The target is the UBC core domain of ubiquitin-conjugating enzyme E2-24 kDa from Drosophila melanogaster.

Target sequence: TSAKRIQKELAEITLDPPPNCSAGPKGDNLYEWVSTILGPPGSVYEGGVFFLDIHFSPEYPFKPPKVTFRTRIYHCNINSQGVICLDILKDNWSPALTISKVLLSICSLLTDCNPADPLVGSIATQYLQNREEHDRIARLWTKRYAT

Starting minibinder: PSAEERKLLAFIQIMERFEARFARIAAGLEPDDDEDEELVGDLDPDPRKGVSVTKAFIYEGFPAMAGRAEALIRRYPEIPAARELAALIRRIRQ

All structures and changes in binding described here are computed predictions, not lab measurements.

## Trial 1: D42G and P47E

What do D42G and P47E do in the binder's long loop? Predicted affinity falls far below that of the starting design, our reference until a variant outranks it. Neither original residue has a steady target contact, and the variant cannot be placed reliably, so contacts don't explain the loss. Adding glycine and removing proline may loosen the loop.

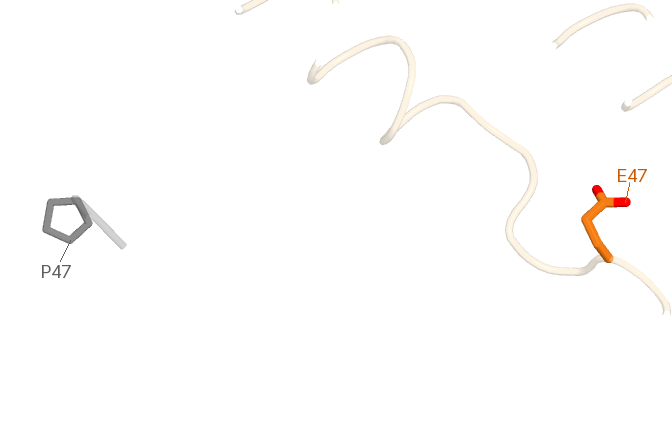
P47E with the old binder laid onto the new pose, the old side chain gray and the new orange; target residues, blue in other close-ups, are too distant to appear. Throughout, dashed lines are the polar contacts of just the one model drawn; the discussion ignores those that don't recur across predictions.

## Trial 2: Q13A and P47E

What if P47E comes with Q13A in helix 1? This pair is expected to hurt badly. Q13 originally rests against target L38, but the variant has no dependable pose to compare. Suspicion falls on P47E, common to both trials, though neither isolates it.

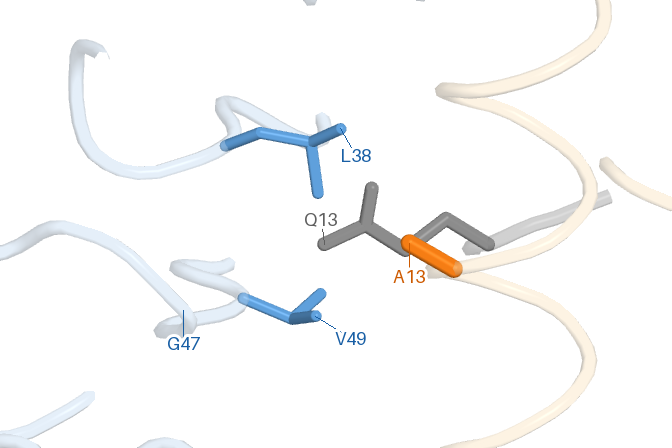
Q13A with target L38, G47 and V49.

## Trial 3: K7P and V40H

How does the binder respond to K7P in helix 1 and V40H in the loop? It is predicted to bind far more weakly. P7 still touches target P17 but loses lysine's salt bridge to target D16. H40 gives up valine's contacts with the target's aromatic W141 and Y145, and the binder shifts. Either edit could be responsible.

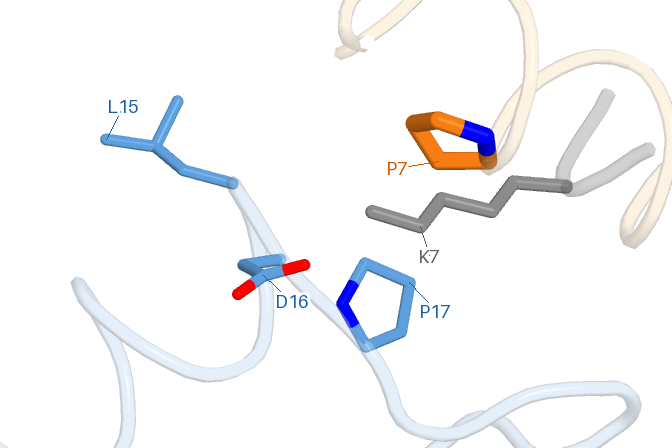
K7P with target L15, D16 and P17.

## Trial 4: K7N

What about K7N alone? The predicted loss is large. Asparagine keeps the contact with target P17 and hydrogen-bonds to the backbone of target L15, but the bridge to D16 is gone. The pose shifts, also breaking the salt bridge from binder D44 to target R72. Both replacements at position 7 remove a positive charge, suggesting that it helps hold the binder in place.

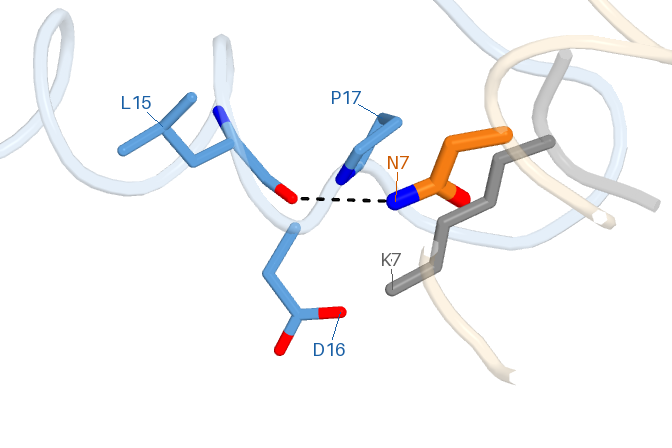
K7N with target L15, D16 and P17.

## Trial 5: F18V and E60K

How do F18V in helix 1 and E60K in helix 2 fare? Predicted affinity is much lower. In the reference, F18 lies against target F51, and E60 grazes target K26. Valine may leave a hydrophobic gap, and lysine may repel K26, but the variant's placement is too uncertain to check either idea.

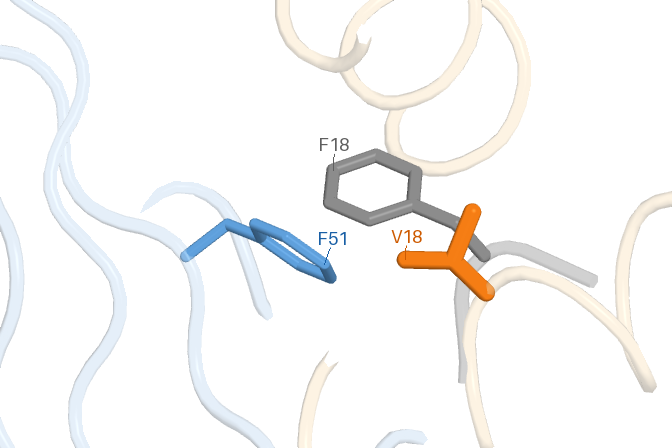
F18V with target F51.

## Trial 6: R17H and F57D

What happens with R17H in helix 1 and F57D in helix 2? Predicted affinity rises, and both edits enter the reference. H17 keeps arginine's contacts with target V49 and T147 and adds target F51. D57 gives up phenylalanine's contacts with target V34 and F51, but stays against target R70 and now forms a salt bridge with it. A ring beside F51 and an acid beside R70 both make chemical sense, though their contributions cannot be separated.

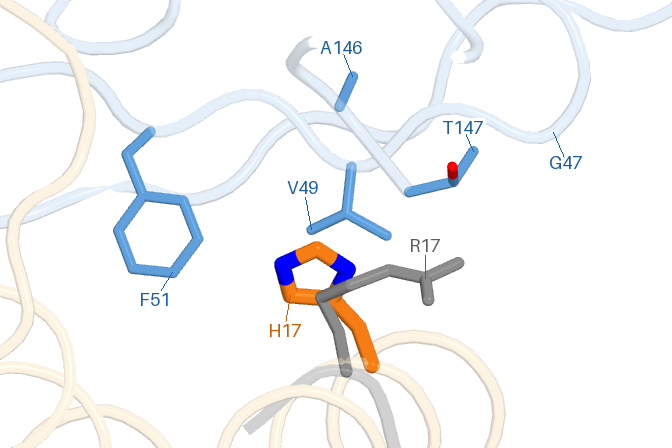
R17H with target G47, V49, F51, A146 and T147.

## Trial 7: A64V

Does A64V in helix 2 make a difference? It brings a slight predicted gain and is carried forward. Alanine only skims target P25, K26 and V34, whereas valine settles against target G24 and V34. The extra methyl groups probably fill a little space over the target's strands.

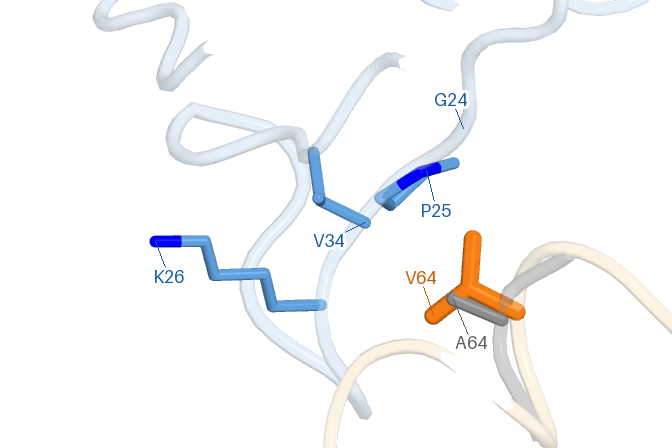
A64V with target G24, P25, K26 and V34.

## Trial 8: R68L

What does R68L do, a turn further along helix 2? Predicted affinity is about the same, so the reference stands. Leucine replaces arginine's hydrogen bond to target T14 with a nonpolar contact and still touches target A23. Neither the charge nor that bond appears essential.

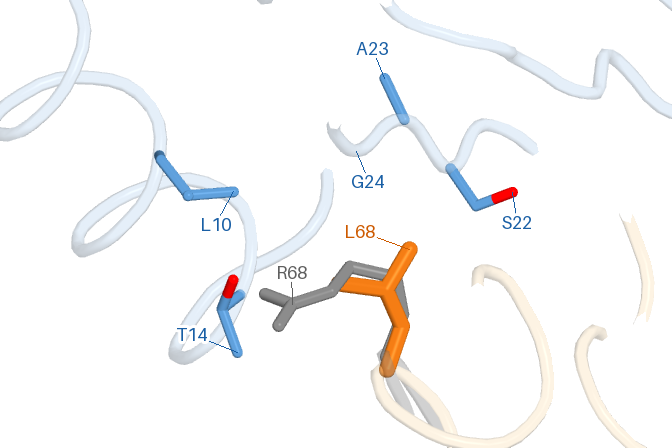
R68L with target L10, T14, S22, A23 and G24.

## Trial 9: Q13R

How does Q13R in helix 1 compare? It leaves predicted affinity essentially unchanged and is not kept. Arginine retains the contact with target L38 and adds a hydrogen bond to the backbone of target G47. Elsewhere, target R72 swaps its salt bridge from binder D44 to D33, amid loop changes that may offset any benefit.

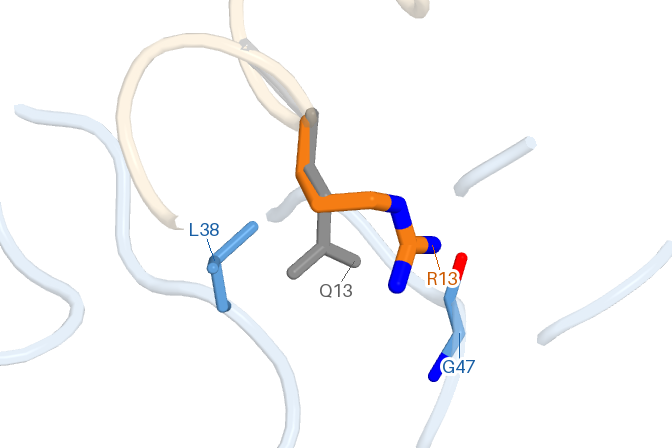
Q13R with target L38 and G47.

## Trial 10: L43Y and G50Q

What comes of the loop edits L43Y and G50Q? Predicted affinity hardly moves, and the reference stays. Leucine touches target I137, while tyrosine meets target S80, V120, I123 and W141 and hydrogen-bonds to the backbone at I78 and S80. Q50 hydrogen-bonds to target R72, which glycine only brushes. However, binder D44 loses its bridge to R72 and binder D46 its bond to S80, so the loop may simply be trading interactions.

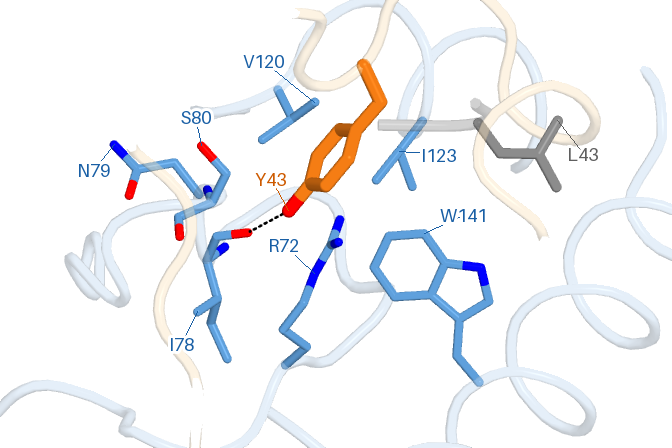
L43Y, with the old binder laid onto the new pose, among target residues including I78, S80, V120, I123 and W141.

## Trial 11: L43M and G61R

What about L43M in the loop with G61R in helix 2? Together they give a large predicted loss. In the reference, L43 contacts target I137 and G61 sits just within reach of target V34, but no trustworthy pose emerges for the variant. A bulky, charged arginine may fit poorly against that hydrophobic surface, though L43M cannot be cleared.

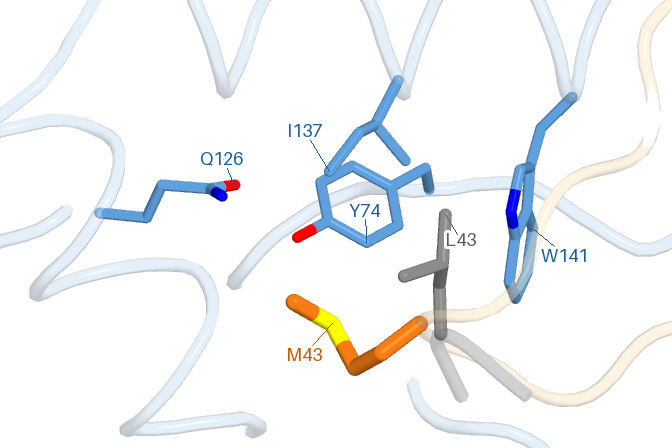
L43M with target Y74, Q126, I137 and W141.

## Trial 12: Q13A

What does Q13A do by itself? Predicted binding stays about level, and the edit is set aside. Alanine still reaches target L38 from helix 1, as glutamine and arginine do, so length seems unimportant here. This points toward P47E as the problem in trial 2, although the reference has since changed.

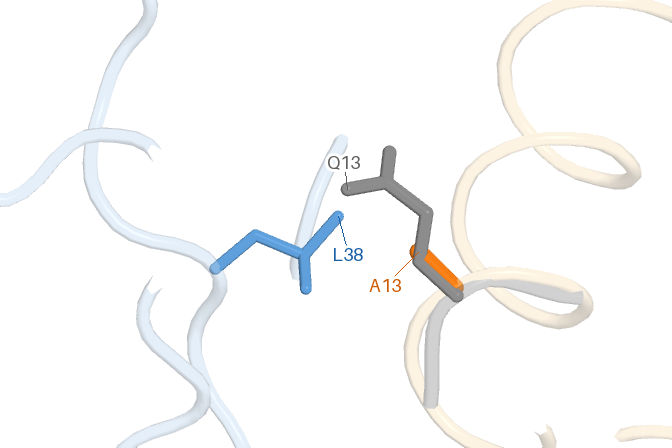
Q13A with target L38.

## Trial 13: D44S and M65E

How do D44S in the loop and M65E in helix 2 affect things? The variant is predicted to bind more weakly. S44 loses aspartate's salt bridge to target R72 and its contact with W141. Methionine lies across target S22, V34, S35 and T36, whereas E65 hydrogen-bonds to S22 and T36 in a shifted pose. Those bonds may not repay the cost of burying a charge, but either edit could drive the loss.

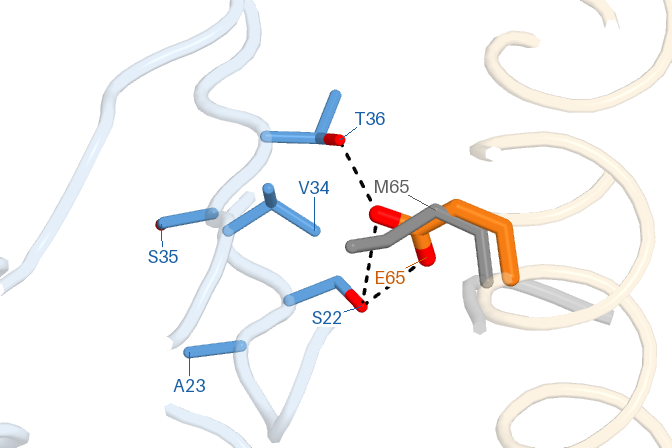
M65E with target S22, A23, V34, S35 and T36.

## Trial 14: P47E and G61T

What if the loop edit P47E is paired with G61T in helix 2? Predicted affinity is slightly higher, and both edits join the reference. Threonine fits against target V34 and F51 and hydrogen-bonds to target R70, where glycine offers almost nothing. Unlike proline, E47 engages target N79, S80 and V120, and its backbone bonds to target R72. Binder D44 loses its bridge to R72, while binder P31 and D32 reach target R144.

Since P47E also appears in two large predicted losses, its effect may depend on context, or G61T may outweigh a cost.

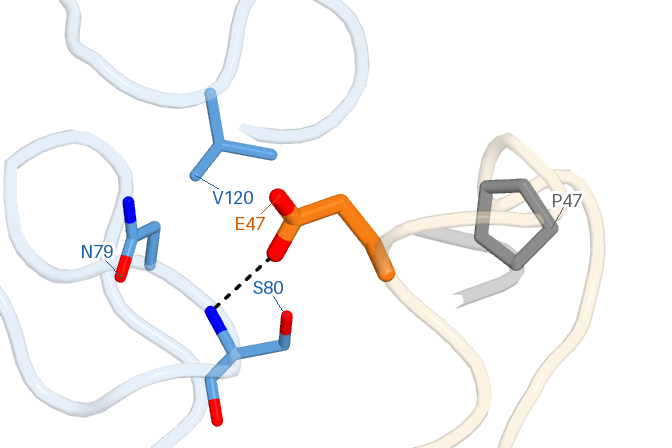
P47E, with the old binder laid onto the new pose, beside target N79, S80 and V120.

## Trial 15: V51R and R68Q

What follows from V51R in the loop and R68Q in helix 2? There is no clear predicted gain or loss, and neither is kept. R51 trades valine's packing against target R70 and Q81 for a salt bridge to target D53 and a bond to Q81's backbone, while preserving the backbone pairing with target S80. Q68, like arginine, bonds to target T14 and touches A23. The old and new interactions seem comparable.

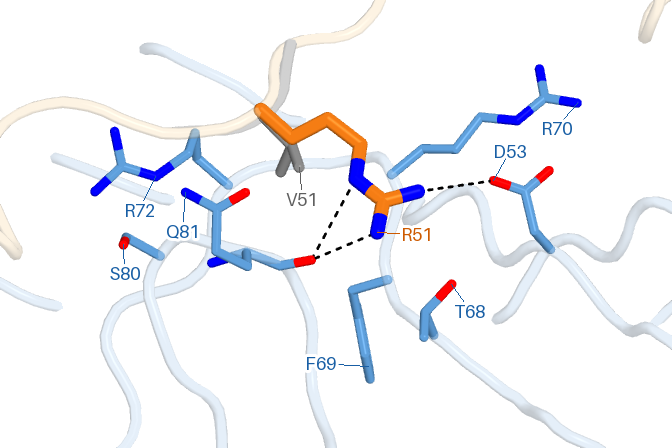
V51R with target residues including D53, R70, S80 and Q81.

## The resulting design

The best variant is that of trial 14. It carries R17H, P47E, F57D, G61T and A64V, and is predicted to bind far more tightly than the start, with a confidently modelled interface.

Final sequence: PSAEERKLLAFIQIMEHFEARFARIAAGLEPDDDEDEELVGDLDPDERKGVSVTKADIYETFPVMAGRAEALIRRYPEIPAARELAALIRRIRQ

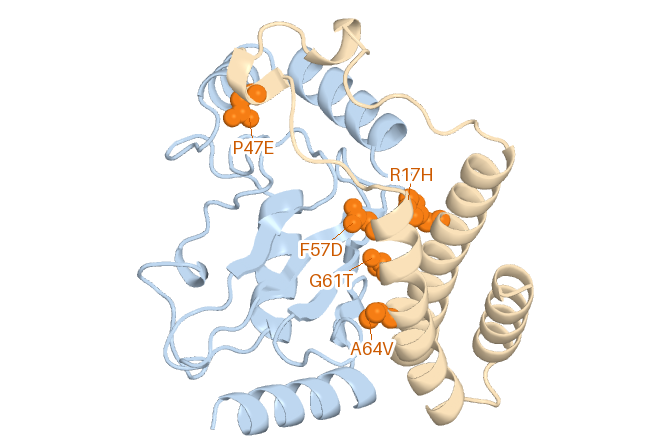
The final complex, with the target pale blue, the binder pale orange and side chains that differ from the start as orange spheres.

## What this target wants

The predictions favor close, largely nonpolar packing over the target's strands, around V34, T36, L38, V49 and F51. Binder I14, H17, F18, V53 and M65 supply it, alongside compact side chains at T61 and V64. Among the retained edits, only A64V shows a predicted benefit in isolation.

Around that patch, the predictions favor complementary charges: a positive residue at binder position 7 for target D16 and, less certainly, an acid at 57 for target R70. The binder's loop covers target S80 and the helix bearing W141 and R144, but its contacts rearrange readily, and adding more need not raise predicted affinity. Binder positions 13 and 68 tolerate varied side chains.

The clearest thing to avoid is losing the binder's charge at position 7. Paired edits also argue, more tentatively, against shrinking F18, putting arginine at 61, charging position 65 or assuming that a loop residue without target contacts is free to change.